Client: The target is bacterial excinuclease ABC subunit C, or a domain of it: MPENPFKYVYILRSLEYPDRHYTGCTDDLEARLKKHNQGDVPHTVKFRPWQIQTAVSFRSEAKARAFEKYLKSGSGREFARRHF

The starting design is a 77-residue minibinder: DEEIDEFMKAKIKLFKRFGFDPKADDDEFEILMPLEDGKKRIIKIRKENGKAIAELFLIDKDKKTLIEEMEEELDIQ

In silico complex, binder last:
Amino acid sequence: MPENPFKYVYILRSLEYPDRHYTGCTDDLEARLKKHNQGDVPHTVKFRPWQIQTAVSFRSEAKARAFEKYLKSGSGREFARRHF
Amino acid sequence: DEEIDEFMKAKIKLFKRFGFDPKADDDEFEILMPLEDGKKRIIKIRKENGKAIAELFLIDKDKKTLIEEMEEELDIQ
């Protein structure tokens, strides 16, 4: 059985600042969320604690990165606001 | 439920854009959306025989309930 073959694109939502979101990509969703909430990610430390709003798994790293790039664009943020 | 249908259709559009093109092998992806009280929603979308099949599950502790299922033909040309 291969080690986790999936790439996850995720959106975090701040529990204390509900309009604050963060989009990232990782091989290990649980570990990455823990890292954000432990204060080990400078970009997200100010708005802790975070929860996962949506996560999408891909078997293809190329597709995962394309989706991450889309979510960080203006149209991708609007899509996520409406549908996630 | 119309709101659930719109929700599912949006996710199928996402699969079509970022999942697989018509020339790709069958594959799948999952969308995980945690809810309050430890509950979560999972949408599993797979390509099968030229169609996108999407299943929406509610996970409540160890109970998994199929809430909605949709099938849509993939854009093949």

Where do they meet?

Consultant: The binder's first strand pairs with the target's strand around A55 to S57. Its first helix rests on the target's F58, F67, Y70, F79, H83 and F84, an aromatic surface. All structures and outcomes here are computed, with no experimental confirmation.

Client: The first mutant changes the binder's P34, which touches target I52. What would you expect P34S to do to binding?

Consultant: Probably strengthen it, so this becomes the running best. S34 hydrogen-bonds to the backbones of target I52 and Q53. Unlike proline, serine has a backbone NH, which likely helps extend the strand pairing.

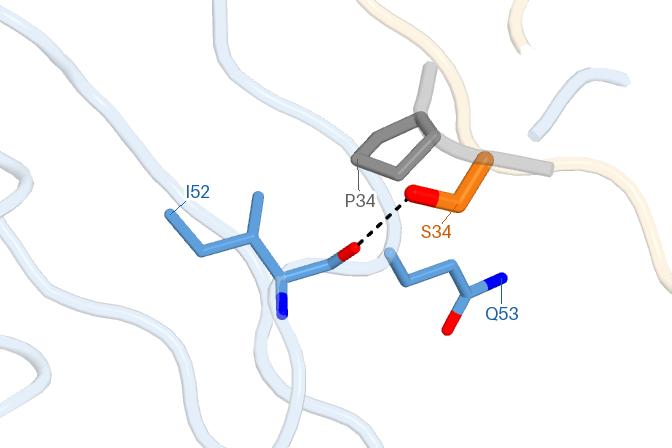
P34S beside target I52 and Q53, with the old side chain gray, the new one orange and target residues blue. Each close-up shows one of several predicted models, with close polar atoms joined by dashes; the discussion ignores those that don't recur across predictions.

Client: Binder F20, in a loop, makes a backbone hydrogen bond to target K63, and binder I31 rests on target V56. Is adding F20Y with I31V harmful or helpful?

Consultant: Roughly neutral in the prediction, so neither is kept. Y20 only grazes target K63, while V31 still meets target V56. A smaller hydrophobic side chain seems sufficient there.

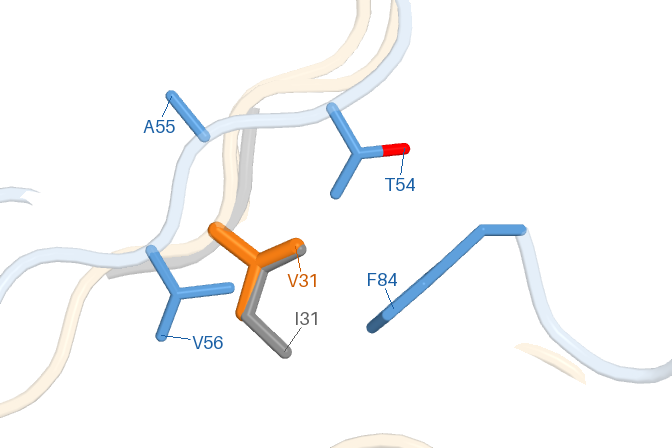
I31V near target T54, A55, V56 and F84.

Client: Say whether I31E, at that same contact with target V56, hurts or helps.

Consultant: It is predicted to hurt badly and is dropped. No reliable bound arrangement emerges, so there are no new contacts to read. Since valine is tolerated, the likely problem is burying a charge against a nonpolar surface.

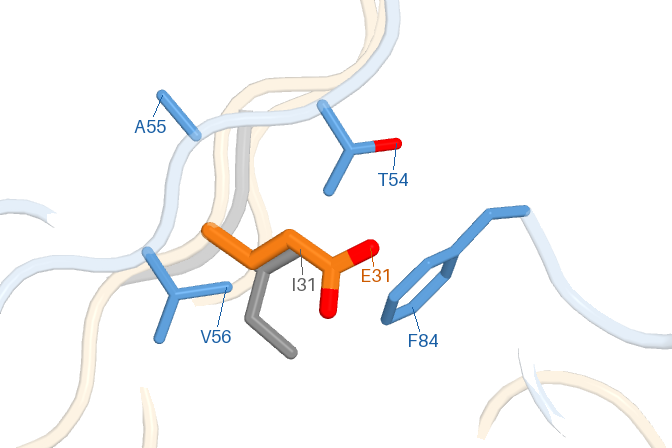
I31E near target T54, A55, V56 and F84.

Client: In the binder's helix, F18 touches target F58, F67 and Y70, while its loop residue D27 forms a salt bridge with target K63. What should F18Q with D27Q do?

Consultant: The expectation is weaker binding, so the running best stands. Of those rings, Q18 keeps only F67. Q27 has no stable partner, and binder R17 leaves target Y70. Lost aromatic packing and lost charge pairing could both contribute.

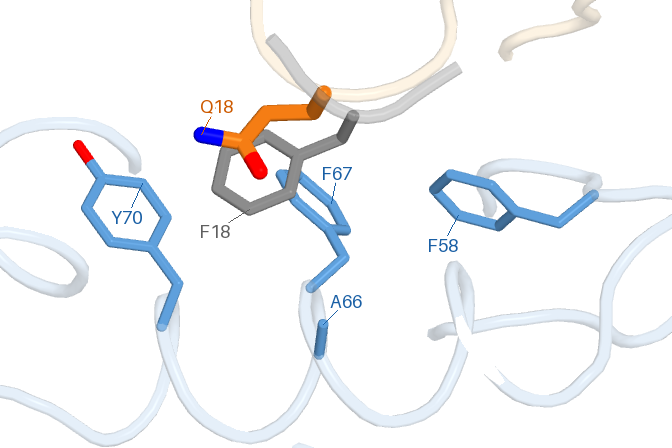
F18Q among target F58, A66, F67 and Y70.

Client: Binder M33 lies against target T54 and F84. Is M33Q harmful or helpful alongside I31V, at the contact with target V56?

Consultant: Neither, as modelled, and the pair is left behind. V31 holds its contact, Q33 hydrogen-bonds to the backbone of target F84, and binder E36 gains a salt bridge with target R13. Polar gains may offset the lost packing.

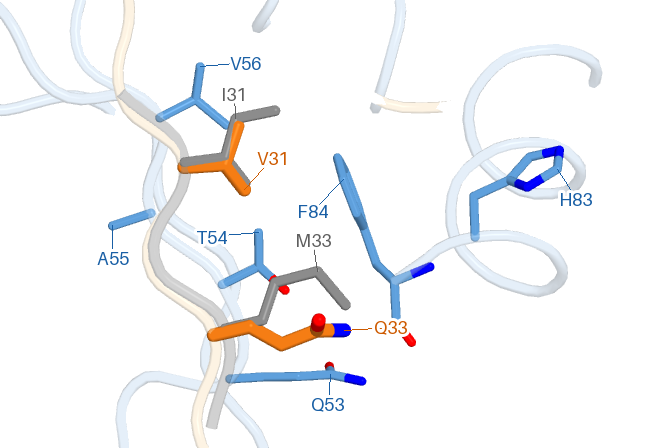
M33Q and I31V near target T54, V56, H83 and F84.

Client: Binder R17 leans on target Y70, and binder L32 pairs backbones with target A55. Does R17V with L32E hurt or help?

Consultant: It hurts predicted binding and is set aside. E32 preserves the backbone bond and binder K11 picks up packing with target H83, but V17 has no lasting contact. Valine is probably too short to reach the tyrosine, though the glutamate may share the blame.

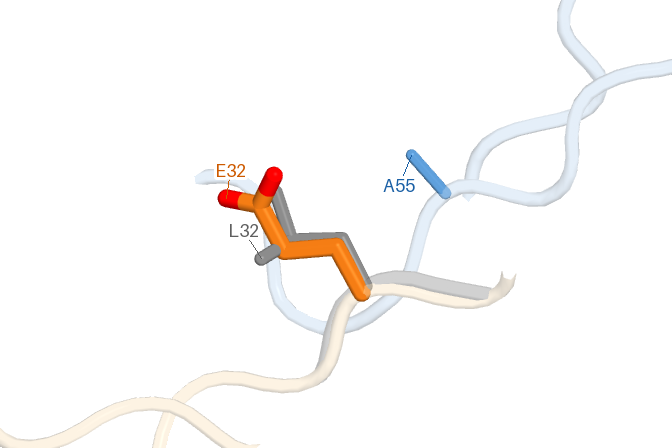
L32E beside target A55.

Client: Binder G19, in the helix, only brushes target F58 and K63, and binder F29, in the strand, touches target V56. What do you expect from G19A with F29M?

Consultant: Much stronger predicted binding, and both join the running best. A19 meets target F58 and makes a backbone hydrogen bond to target K63, while M29 spans target V56 and F58. Binder E30 gains contact with target F6, though binder D27 loses its salt bridge. Alanine may steady the helix and flexible methionine may fit better, but their contributions can't be separated.

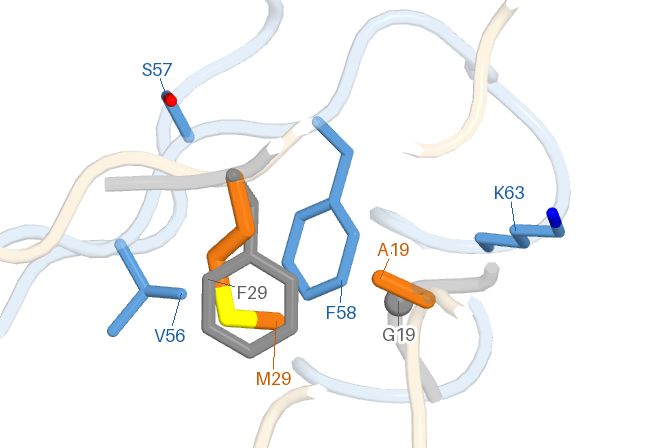
F29M and G19A near target V56, S57, F58 and K63.

Client: Binder K11 hydrogen-bonds to the backbone of target H83 and touches target F84. Is K11H harmful or helpful together with A19D, which replaces the alanine against target F58 and K63?

Consultant: Harmful, by the prediction, so neither stays. H11 sits against target F79 and H83 without the hydrogen bond, and D19 scarcely reaches target K63. Despite some gains nearby, binder L14 loses target F84 and binder F18 loses target F58. Losing lysine's reach, or placing a charge beside a ring, may shift the helix.

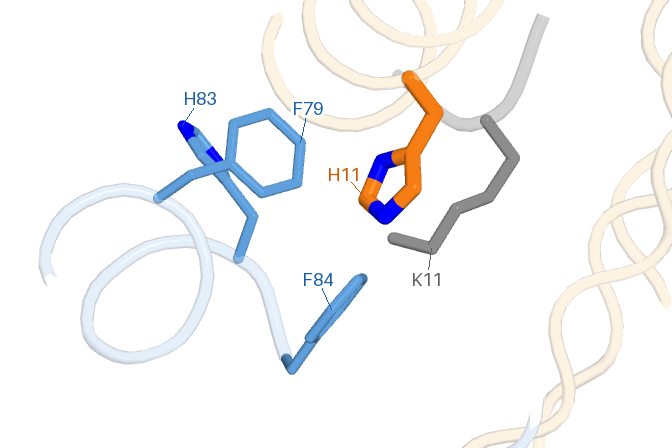
K11H near target F79, H83 and F84.

Client: In the running best, neither A10 in the first helix nor E68 in the fourth strand consistently touches the target. Say whether A10P with E68A hurts or helps.

Consultant: It helps computed binding, and both are carried forward. P10 nestles against target F79 and H83, while A68 still has no partner. Binder D26 gains a salt bridge with target K63, although binder A19, E30 and M33 each lose some packing. Proline often disrupts helices, but here its ring may supply a useful nonpolar surface. An indirect effect of E68A remains possible.

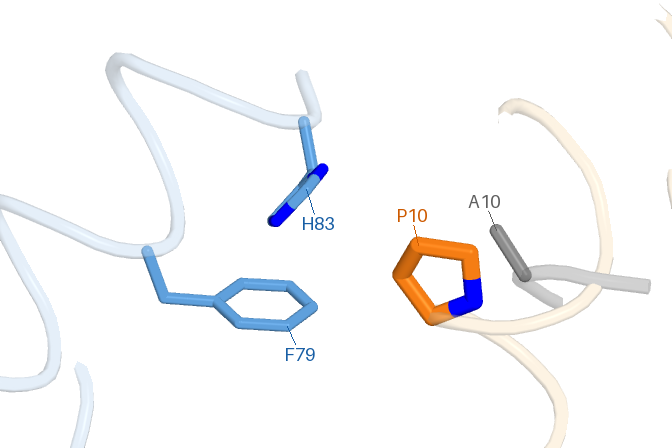
A10P beside target F79 and H83.

Client: Binder F18 now contacts target F58, A66, F67 and Y70, and the backbone of binder A19 bonds to target K63. What would F18V with A19L do?

Consultant: It is expected to weaken binding greatly and is discarded. V18 retains only target F58, and L19 rests against target K63 without the hydrogen bond. Binder P10, L14 and R17 also lose contacts. As with glutamine, valine probably can't fill the ring's space, and leucine may add crowding.

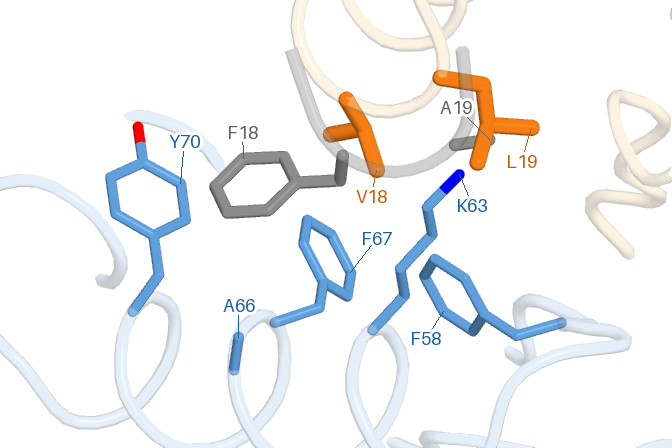
F18V and A19L among target F58, K63, A66, F67 and Y70.

Client: Is I31V, against target V56, harmful or helpful when paired with R46Y, at a second-strand position with no regular target contact?

Consultant: Roughly neutral as computed, so nothing is adopted. V31 keeps its packing and Y46 finds no partner. Binder A19 regains target F58, while binder D26 loses its salt bridge. Valine again seems to cover enough nonpolar surface.

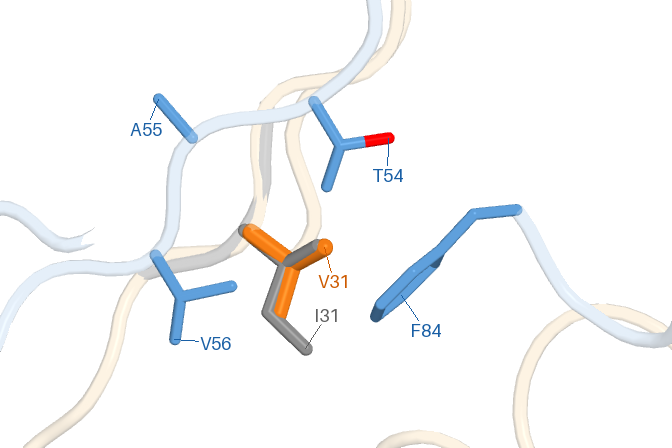
I31V near target T54, A55, V56 and F84.

Client: Binder D26 touches target R59 and pairs its charge with target K63, and binder L32 bonds to target A55 through the backbone. Does D26R with L32M hurt or help?

Consultant: Neither, in the prediction, and the running best is unchanged. R26 just skims target R59, while M32 keeps the backbone bond and reaches target I52. Either the salt bridge matters little or the new packing compensates.

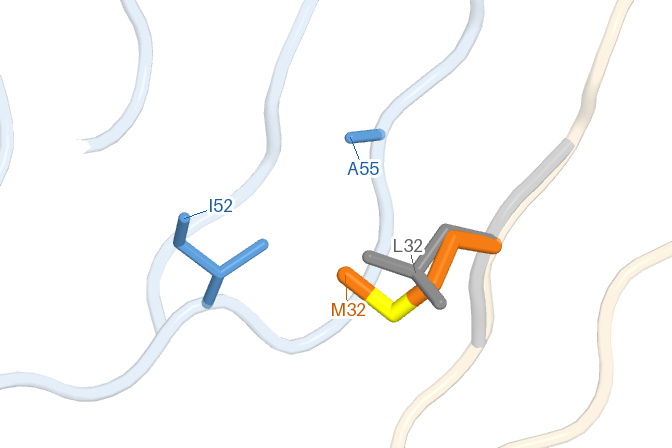
L32M near target I52 and A55.

Client: What would you expect from L32M, opposite target A55, with E73P, at a fourth-strand position lacking stable target contact?

Consultant: Probably no change, so neither is retained. M32 again adds target I52, and P73 engages nothing. That extra packing appears to be worth little.

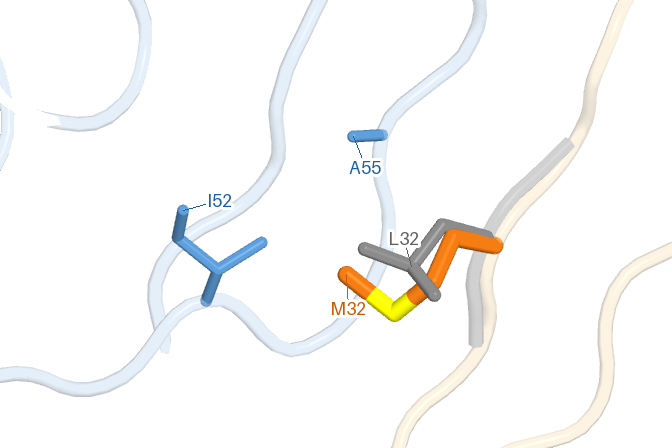
L32M beside target I52 and A55.

Client: Binder L14 sits among target F67, F79 and F84, and binder M29 covers target V56 and F58. Is L14F with M29Q harmful or helpful?

Consultant: Very harmful to the modelled complex, so it is rejected. F14 keeps its partners and adds target V56. Q29 keeps target V56 but trades target F58 for a hydrogen bond to the backbone of target S57. Binder P10 and R17 lose target F79 and Y70, respectively. The bulkier ring may displace the helix, or glutamine may be too polar for this patch.

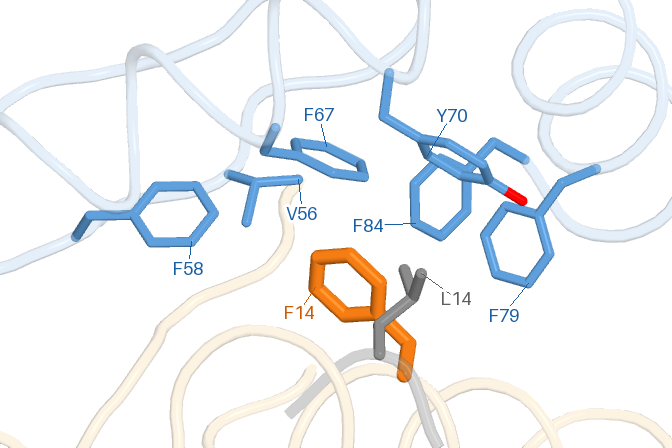
L14F among target V56, F58, F67, Y70, F79 and F84.

Client: Say whether L32M, at the backbone pairing with target A55, hurts or helps with E55R, whose third-strand glutamate has no steady partner on the target.

Consultant: Neither is predicted, and the running best holds. M32 keeps the pairing and touches target I52, while binder R55 makes no lasting contact. The backbone seems to be what counts at position 32.

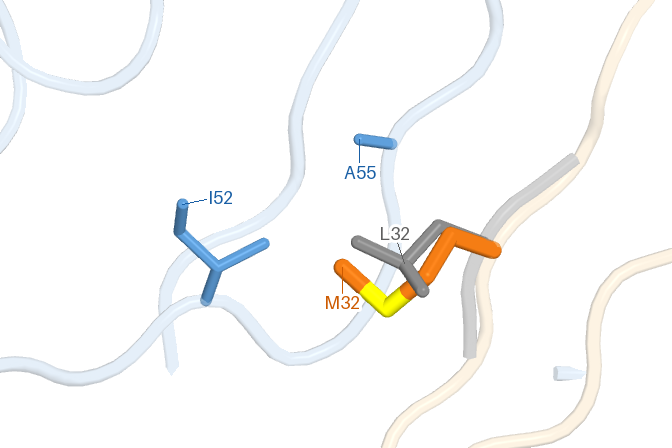
L32M next to target I52 and A55.

Client: Binder E48, in the second strand, has no consistent target contact. What might E48V do, if anything?

Consultant: Probably nothing, and it isn't kept. V48 also lacks a partner. Binder D26 loses its salt bridge with target K63, for no evident reason, which suggests that bridge is dispensable.

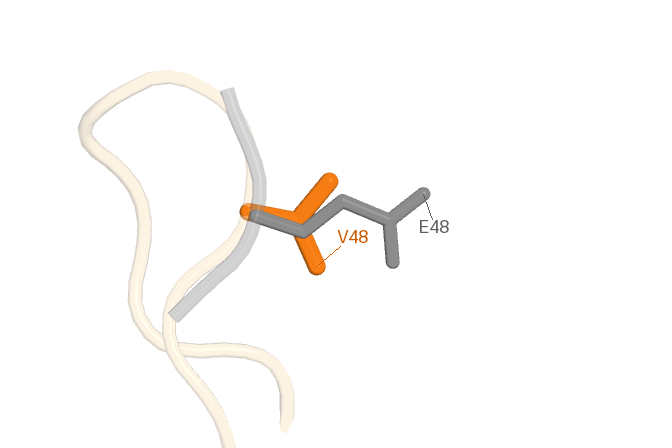
E48V, with no target residue close enough to draw.

Client: Binder E28 touches target F6 and forms a salt bridge with target R59, while binder L32 pairs with target A55. Is E28Q with L32Q harmful or helpful?

Consultant: Roughly neutral by prediction, so both are passed over. Q28 lies against target F6 and R59 without the salt bridge, Q32 keeps the backbone bond, and binder D26 again loses its bridge. These charge pairs may add little because water competes for them.

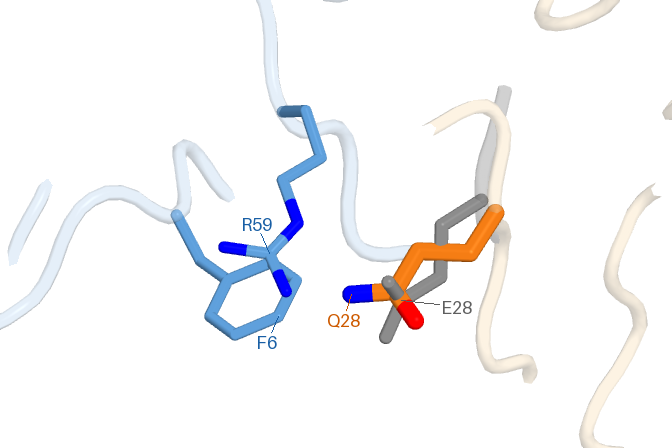
E28Q beside target F6 and R59.

Client: Which design is best overall?

Consultant: The one carrying A10P, G19A, F29M, P34S and E68A. It is predicted to bind far better than the start, with a confidently modelled interface: DEEIDEFMKPKIKLFKRFAFDPKADDDEMEILMSLEDGKKRIIKIRKENGKAIAELFLIDKDKKTLIAEMEEELDIQ

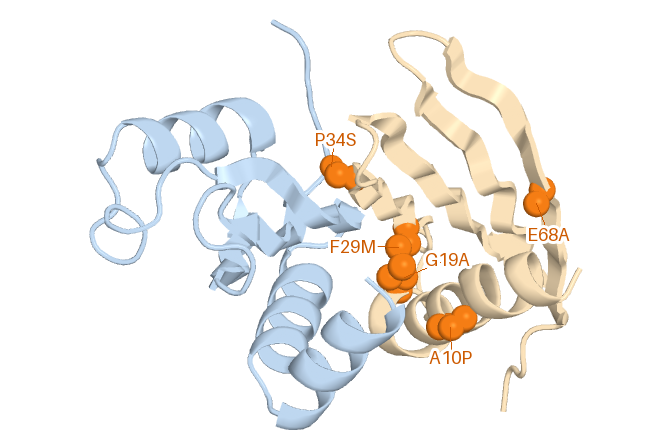
The final complex, with the target pale blue, the binder pale orange and side chains that differ from the start as orange spheres.

Client: So what does this target want from a binder?

Consultant: The predictions favor a closely fitting helix over the target's aromatic surface, beside a paired strand. On the binder's helix, that means leucine at 14, an aromatic ring at 18, compact residues at 10 and 19, and long side chains at 11 and 17 to reach target H83 and Y70. Most of this evidence comes from paired mutations, so individual roles are inferred.

On the binder's strand, they favor flexible, nonpolar methionine at 29, isoleucine or valine at 31, and backbone hydrogen bonds at 30, 32 and 34, with serine preferred to proline at 34. The side chains at 32 and 33 have some latitude, and the salt bridges from 26 and 28 appear optional.

They argue most clearly against glutamate at binder position 31. With less certainty, they also disfavor shrinking 17 or 18, enlarging 14, putting bulk or charge at 19, and making 29 polar.